Recognizing a mixed acidic and nonpolar surface on a DUF952 protein

A surface that sets carboxylates beside leucines and aromatic rings makes competing demands. Its nonpolar groups favor being covered, while its charged groups resist losing water unless a partner replaces it. The target here, a DUF952 domain-containing protein from Gammaproteobacteria, offers such a site to an 87-residue minibinder. All the structures and outcomes that follow are model predictions; none comes from an experiment.

Target sequence: MSYLYRVVPKKDWIEALSRGRVPRCPADSRRDRVHMNELVDVELVANLWFSVEEEPVALEVDVSGLTECLRWEARAEEPYGIWPNLYVEGIPAERVVRVLQLKKDIGNAGTGGFMLGETFNG

Starting binder sequence: MAEIVEIKLSKGYSLVYNLDTKWVVLKRGDKVLMYSPRIAQVAREGEAEKYINRVVAQAYMKFKPDPEVLEQIREGWRKIAEIALSQ

Predicted starting complex, target first:
Amino acid sequence: MSYLYRVVPKKDWIEALSRGRVPRCPADSRRDRVHMNELVDVELVANLWFSVEEEPVALEVDVSGLTECLRWEARAEEPYGIWPNLYVEGIPAERVVRVLQLKKDIGNAGTGGFMLGETFNG
Amino acid sequence: MAEIVEIKLSKGYSLVYNLDTKWVVLKRGDKVLMYSPRIAQVAREGEAEKYINRVVAQAYMKFKPDPEVLEQIREGWRKIAEIALSQ
């Protein structure tokens, strides 16, 4: 797999376009690395950690050139497998190959949350 | 009239699956804690267990529920995956 994902507020992606790197969130700064996700995680993360006002987007990141900085790690107190972490100052904007939109799906019953709106439903 | 399945868990938690919209909601009392749209799709793709592990990990990271509740969240989502496959 050469793609990993990061959900960020739209403002952080806009900043990345001008600065060349995605700014770290506070947790990433404290741990001195950037936590990444797989595609299957995107909607879970968006719905748990983001508000509609933040206008979150999912960055699709080509990590094939970053393998020396990529580690799949377990957290000490979490029984639920390994997670990809990039040991970089920030995701290089040039590595973002696609910006995936998240739409708040209200549904017919008015219940729902962020959902990827395109071909990534498969 | 929406068709739903509710699975009551310990400590006031519950899971609600809407068979029409395919959303799963984890609640405590009236407070919605998690939303998830993918269980039916991932179950059809044979990937339900991987997805459920991610749901459980996210619930743990966000809410740190008692281990009993966390196990019930896992088992409840498994039941929902089975229901989704029967559709």
């Amino acid at each position: 797999m050469s793609y990993l994902y990061r959900v960020v507020p739209k403002k952080d992606w806009i900043e990345a376009l001008s600065r060349g790197r995605v700014p770290r969130c506070p947790a990433d700064s404290r741990r001195d690395r950037v936590h990444m996700n797989e595609l299957v995680d995107v909607e879970l993360v968006a719905n748990l950690w983001f508000s509609v006002e933040e206008e979150p987007v999912a960055l699709e990141v080509d990590v094939s050139g970053l393998t020396e900085c990529l580690r799949w790690e377990a957290r000490a107190e979490e029984p639920y497998g390994i997670w990809p972490n990039l040991y970089v100052e920030g995701i290089p904007a040039e590595r973002v190959v696609r910006v995936l939109q998240l739409k708040k799906d209200i549904g017919n019953a008015g219940t729902g949350g962020f959902m990827l709106g395109e071909t990534f439903n498969g | 009239m929406a068709e739903i399945v509710e699975i009551k868990l310990s400590k006031g938690y519950s899971l609600v699956y809407n068979l029409d919209t395919k959303w799963v909601v984890l609640k405590r009392g009236d407070k919605v804690l998690m939303y998830s749209p993918r269980i039916a799709q991932v179950a059809r793709e044979g990937e339900a267990e991987k997805y459920i592990n991610r749901v459980v990990a996210q619930a743990y990271m966000k809410f740190k529920p008692d281990p009993e509740v966390l196990e019930q969240i896992r088992e409840g989502w498994r039941k929902i995956a089975e229901i989704a496959l029967s559709q």

The site centers on a target helix bearing Asp41, Glu43, Leu44, Leu48 and Trp49, with Trp83 on a nearby strand and Glu38, Glu78 and Tyr80 in loops. The binder meets it mainly with its second helix, supported by its first helix and two strands. Each variant makes one swap in the baseline, the best design so far, which is initially the starting binder.

In a word, the predicted result of Val56Trp is neutral. Valine, on the binder's second helix, rests against the target's Tyr80, and tryptophan finds only the same partner. Binder residues Ala57 and Tyr60 meanwhile lose touch with that ring, so the indole seems to redistribute contact without adding any. Valine stays.

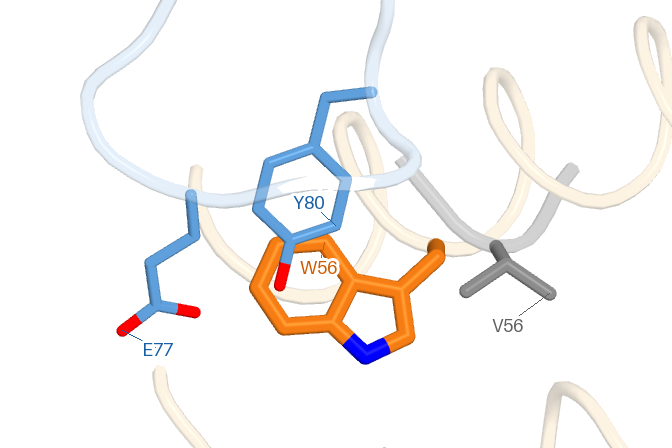
Val56Trp near the target's Glu77 and Tyr80, with the old side chain in gray, the new one in orange and target residues in blue. These views use one predicted model apiece and draw its polar contacts as dashes; the description keeps to bonds found in a majority of the models.

The effect of Tyr60Gln on predicted binding is neutral. The tyrosine, a turn further along, lies against the target's Glu78 and Tyr80, whereas glutamine has no lasting partner. Either the ring contributes little, or its loss is offset by new contacts, such as a hydrogen bond from binder Arg54 to the backbone of target Ile82. The baseline is unchanged.

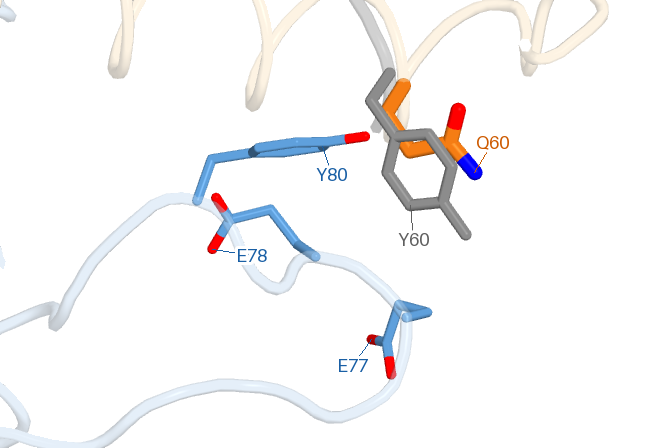
Tyr60Gln beside the target's Glu77, Glu78 and Tyr80.

The Gln41Lys variant is modelled to bind much as the baseline does. Glutamine, on the binder's first helix, makes no persistent contact, while the longer lysine reaches Phe120 and Asn121 near the target's C-terminus. Its charge finds no salt bridge there, and touching this peripheral segment apparently earns little. The swap is not kept.

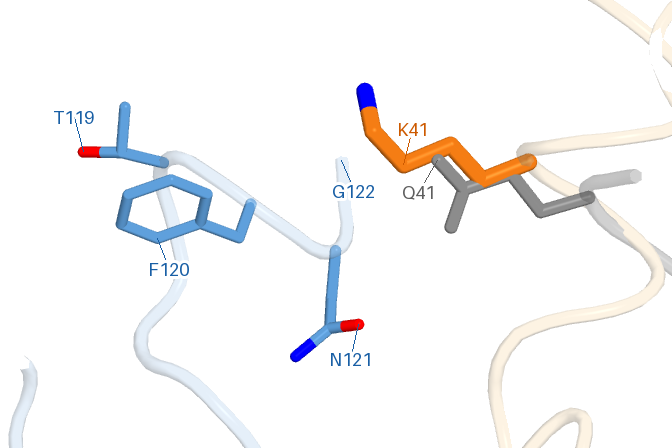
Gln41Lys and the target segment from Thr119 to Gly122.

Introduced into the second helix, Ala57Arg is a setback for predicted binding. Alanine sits against the target's Tyr80. Arginine keeps that contact and adds Trp83, a hydrogen bond to His35 and a salt bridge to Glu78, though binder Lys62 loses its hydrogen bond to the backbone of target Leu48. The attractive new contacts do not explain the decline; possibly so large a side chain disturbs the seating of the helix. Alanine is retained.

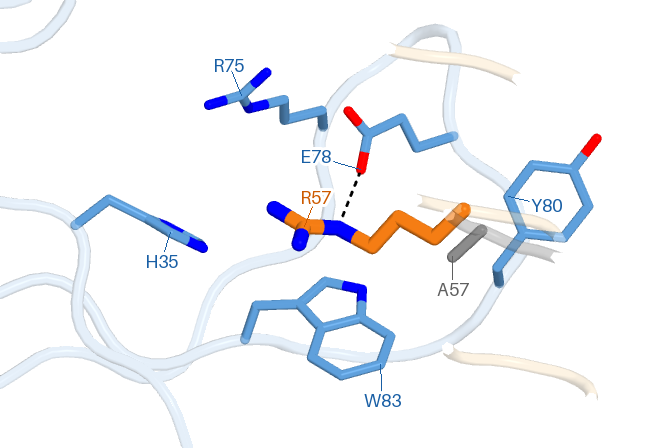
Ala57Arg among the target's His35, Arg75, Glu78, Tyr80 and Trp83.

The Leu33Ala variant is about level with the baseline in computed binding. Both side chains, on the binder's fourth strand, only graze the target's Leu48. Neighboring binder residues trade contacts, with Met34 leaving Leu48 and Ser36 gaining a hydrogen bond to target Glu43, to no net effect. Leucine remains at this marginal position.

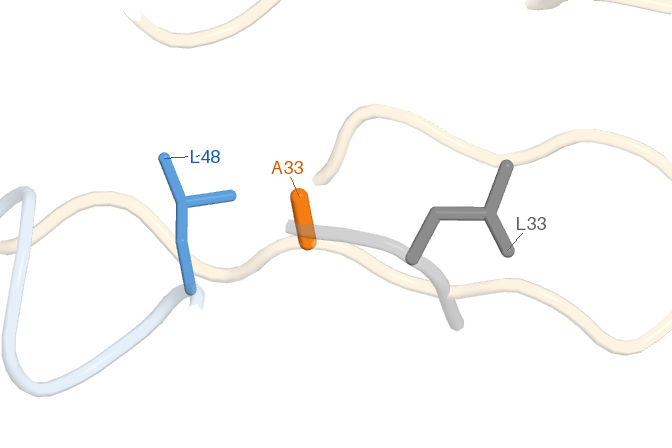
Leu33Ala next to the target's Leu48.

For Phe63Pro, the predicted verdict is far worse. Phenylalanine, late in the second helix, helps cover the target's Leu48, and with proline the model cannot place the binder reliably. The same contact disappeared harmlessly in Tyr60Gln, which points to the backbone as the likelier cause: proline has no amide hydrogen to donate and may distort the helix. The swap is discarded.

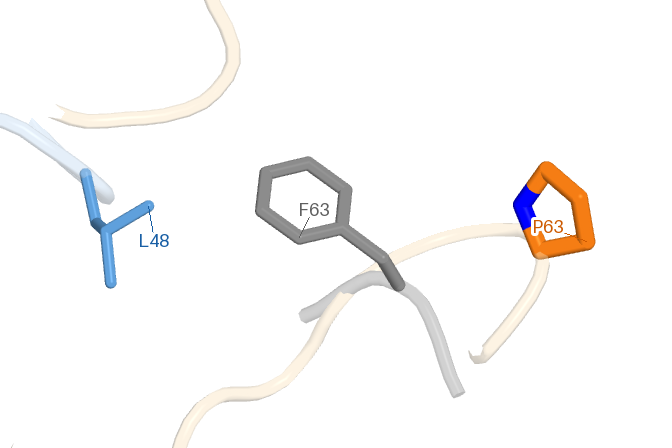
Phe63Pro near the target's Leu48, with the variant superimposed on the baseline's pose.

Summed up briefly, the prediction for Arg54Glu is much worse. From the second helix, arginine forms salt bridges with the target's Glu38 and Asp41 and leans against Trp83. The glutamate variant yields no trustworthy complex, so its contacts cannot be read, but a carboxylate facing these acids would be expected to turn attraction into repulsion. Arginine stays.

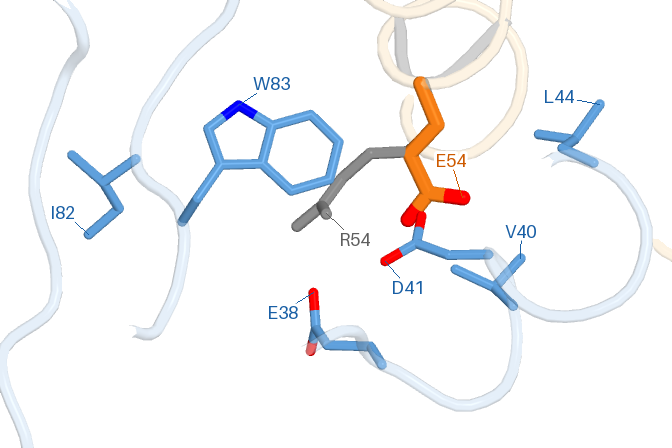
Arg54Glu overlaid on the baseline's pose, near the target's Glu38, Asp41 and Trp83.

Lys62Phe has a negative effect on modelled binding. This second-helix lysine lies along the target's Leu48 and Trp49 and hydrogen-bonds to the Leu48 backbone. Phenylalanine keeps the nonpolar contacts but has no side-chain donor, and binder Gln58 also loses its hydrogen bond to Trp49. The ring seems to offer nothing that repays these polar losses, and lysine is kept.

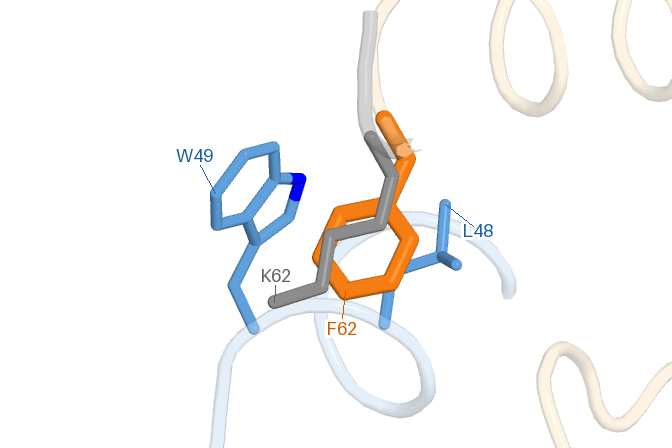
Lys62Phe against the target's Leu48 and Trp49.

With Met61Arg, the interface is predicted to bind better. Methionine, also on the second helix, merely touches the target's Glu78, while arginine hydrogen-bonds to target His35. Binder Gln58 shifts too, exchanging its hydrogen bond to Trp49 for one to Asp41 and meeting Leu44. A long, positively charged donor plausibly suits this polar region better than a thioether does. Met61Arg is carried forward into a new baseline.

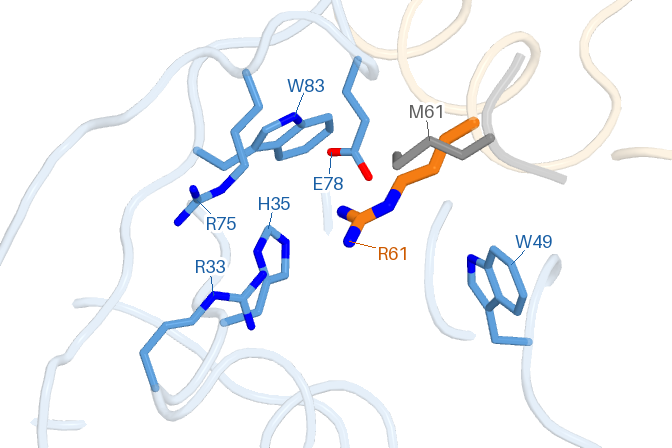
Met61Arg among the target's Arg33, His35, Trp49, Arg75, Glu78 and Trp83.

Placed in this baseline, Tyr35Gln is a neutral change for predicted binding. The tyrosine, on the fourth strand, covers the target's Asn47 and the loop from Thr111 to Gly113. Glutamine keeps Asn47 and hydrogen-bonds to the Gly112 backbone, perhaps compensating for its smaller surface. Binder Arg61 and Lys62 lose their hydrogen bonds to the target without evident cost, a warning against crediting either bond too heavily. Tyrosine stays.

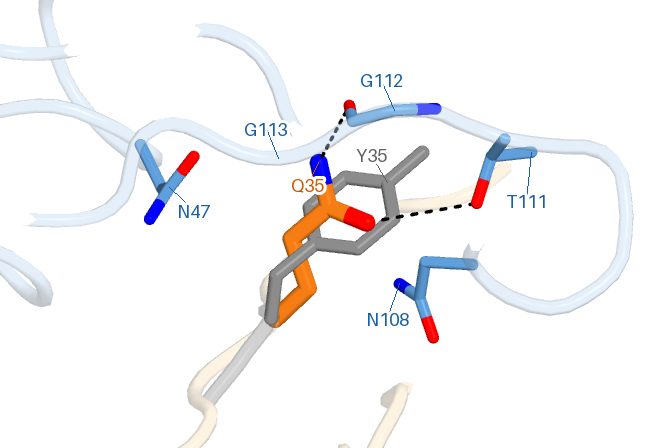
Tyr35Gln beside the target's Asn47 and the loop containing Thr111, Gly112 and Gly113.

The Gln58Val variant is predicted to be a far weaker binder than the baseline. From the middle of the second helix, glutamine hydrogen-bonds to the target's Asp41 and touches Leu44 and Leu48. Valine meets Leu48 and Trp83 but gives up Asp41 and Leu44, and binder Trp23 and Met34 lose contacts as well. Short, β-branched and a poor helix former, valine probably sacrifices the polar bond without filling the space. It is not adopted.

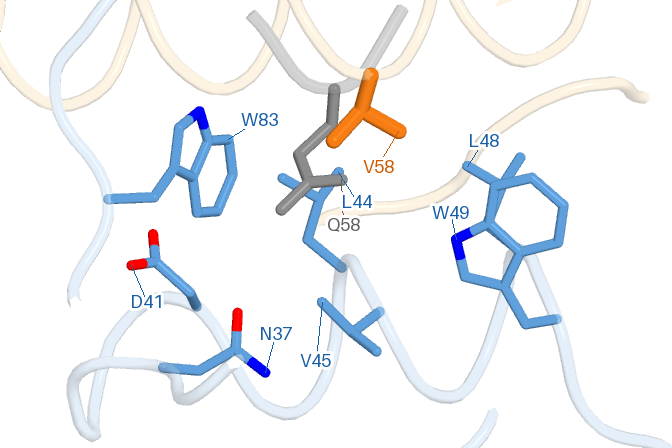
Gln58Val amid the target's Asp41, Leu44, Val45, Leu48, Trp49 and Trp83.

On Arg38Ile, the computed call is worse. This first-helix arginine forms a salt bridge with the target's Glu43, hydrogen-bonds to the Leu116 backbone and touches Phe120. Isoleucine only brushes Val40 and Glu43 of the target. It lacks both the reach and the charge to serve that carboxylate, which likely accounts for the loss. The baseline keeps arginine.

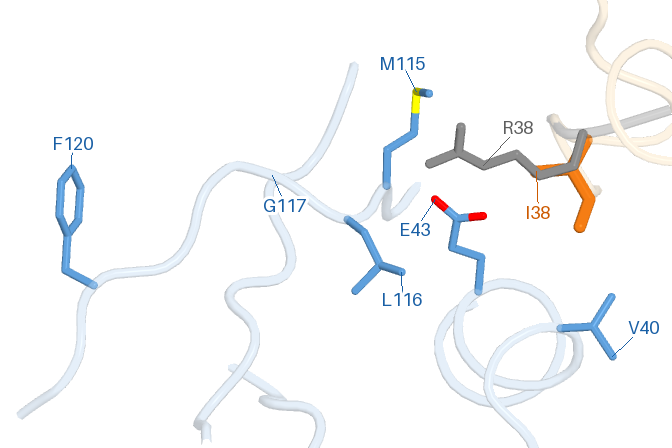
Arg38Ile near the target's Val40, Glu43, Leu116 and Phe120.

In a word, the prediction for Gln58Phe is better. The glutamine's hydrogen bond to target Asp41 goes, but the ring settles among Asp41, Leu44, Val45, Leu48, Trp49 and Trp83. Binder Asn53 gains a hydrogen bond to the backbone of target Tyr80, and binder Arg61 leaves His35 and now lies against Trp49. Read alongside valine, this suggests a largely nonpolar pocket that rewards a side chain big enough to fill it. Gln58Phe joins Met61Arg in the baseline.

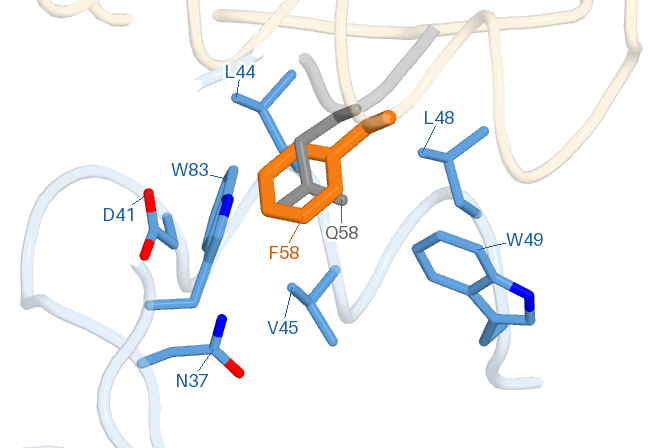
Gln58Phe amid the target's Asp41, Leu44, Val45, Leu48, Trp49 and Trp83.

The effect of Arg61Glu on predicted binding is strongly negative. In the present baseline, arginine runs past the target's Trp49 and Trp83 and forms a salt bridge with Glu78, despite the like charge of target Arg75 nearby. Glutamate keeps only the Trp49 contact and brings its own negative charge close to Glu78, while binder Asn53 releases Tyr80. The acid evidently matters more here than the neighboring base, and arginine remains.

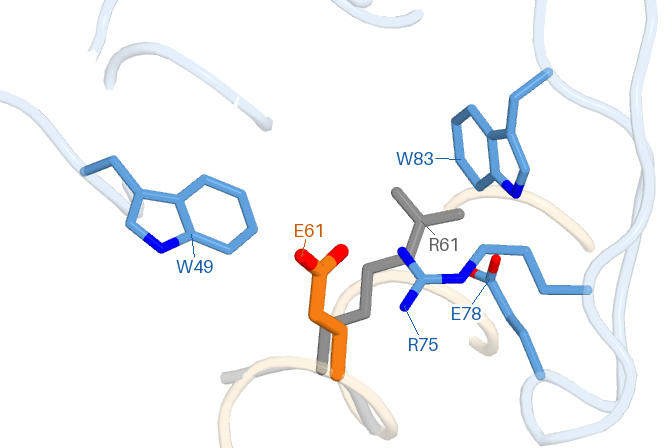
Arg61Glu with the target's Trp49, Arg75, Glu78 and Trp83.

For the Arg54His variant, the interface is computed to bind about as well as before. The salt bridges to the target's Glu38 and Asp41 disappear, but histidine hydrogen-bonds to Asp41 and still lies against it and Trp83. A full positive charge thus seems dispensable if the side chain can both donate to the acid and cover the indole. With no gain, the baseline stands.

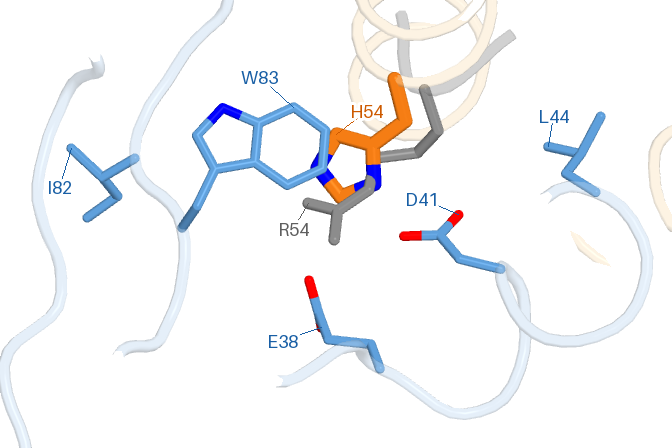
Arg54His near the target's Glu38, Asp41, Leu44, Ile82 and Trp83.

Restoring the starting residue, Arg61Met is a setback for modelled binding. Methionine touches the target's Trp49 but gives up arginine's salt bridge to Glu78 and its contact with Trp83, and binder Asn53 again releases Tyr80. The decline is milder than with glutamate, as would follow from removing an attraction without adding a repulsion. Arginine therefore appears useful alongside Phe58 too, and it is kept.

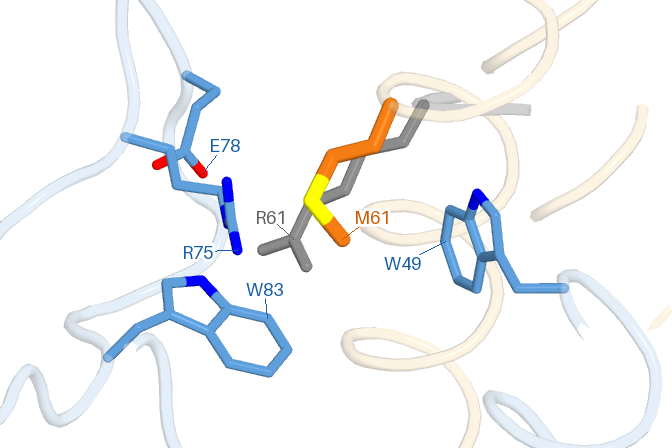
Arg61Met with the target's Trp49, Arg75, Glu78 and Trp83.

The Ala57Met variant is expected to be a weaker binder than the baseline. Alanine already touches the target's Tyr80 and Trp83, and methionine finds no further partner. Instead, binder Asn53 parts from Tyr80 and binder Arg61 from Trp49. With both a charged and a nonpolar replacement faring worse, size is the likely common fault, and alanine stays.

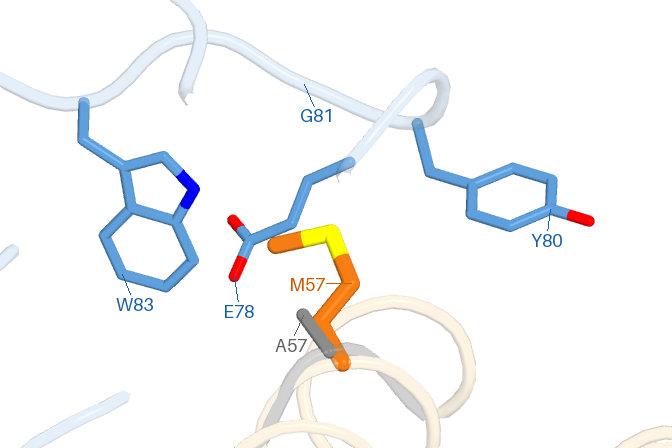
Ala57Met beside the target's Glu78, Tyr80, Gly81 and Trp83.

For Arg54Ala, the predicted verdict is far worse. Arginine's salt bridges and its contact with target Trp83 are beyond a methyl group, and the model finds no dependable binding arrangement. Alanine brings no negative charge, so repulsion cannot be the whole story at this position. Taken with histidine and glutamate, it suggests that the target's Asp41 needs a hydrogen-bond donor of sufficient reach. The swap is dropped.

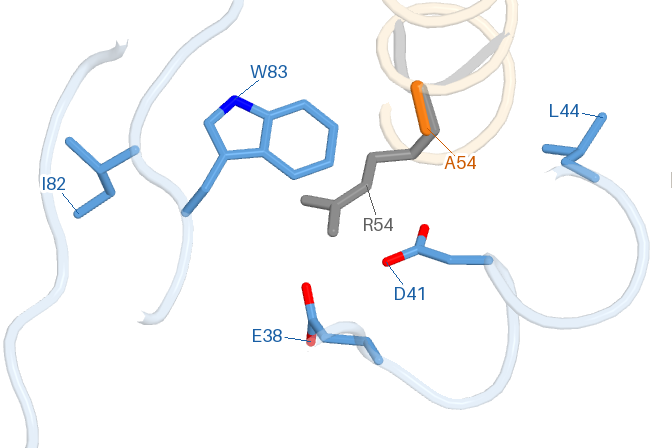
Arg54Ala superimposed on the baseline's pose, near the target's Glu38, Asp41 and Trp83.

The best design overall carries Met61Arg and Gln58Phe. It is predicted to bind far better than the starting binder, and its interface is modelled with confidence.

Final binder sequence: MAEIVEIKLSKGYSLVYNLDTKWVVLKRGDKVLMYSPRIAQVAREGEAEKYINRVVAFAYRKFKPDPEVLEQIREGWRKIAEIALSQ

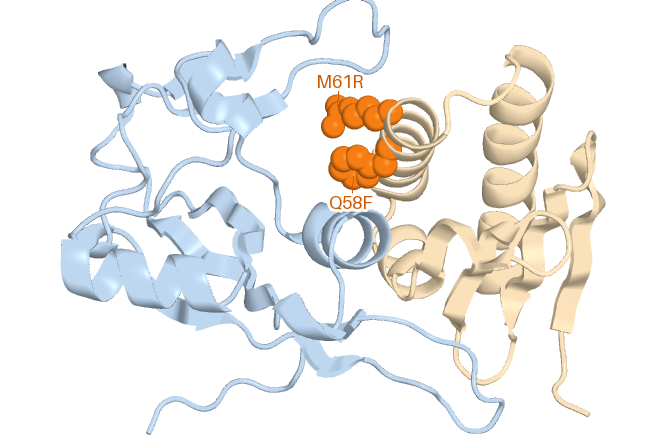
The final complex, with the target in pale blue, the binder in pale orange and the side chains that differ from the start as orange spheres.

The predictions favor a binder that fills the nonpolar center of this site and supplies partners for the acids around it, chiefly from the second helix. Binder position 58 does best with a large aromatic ring in the pocket lined by the target's Leu44, Val45, Leu48, Trp49 and Trp83. Position 54 needs a donor that reaches target Asp41 while covering Trp83, and either arginine or histidine serves. Arginine is favored at 61, facing target Glu78, and at 38, facing target Glu43. Lysine outperforms phenylalanine at 62, and position 57 is best left as alanine, close against the target's aromatic rings.

Binder positions 33, 35, 41, 56 and 60 each tolerate the swap tried without a predicted gain, so extra contact at the margins is no assurance of improvement. The models disfavor acids at 54 or 61, short nonpolar side chains at 38, 54 or 58, bulk at 57, and proline in the helix at 63.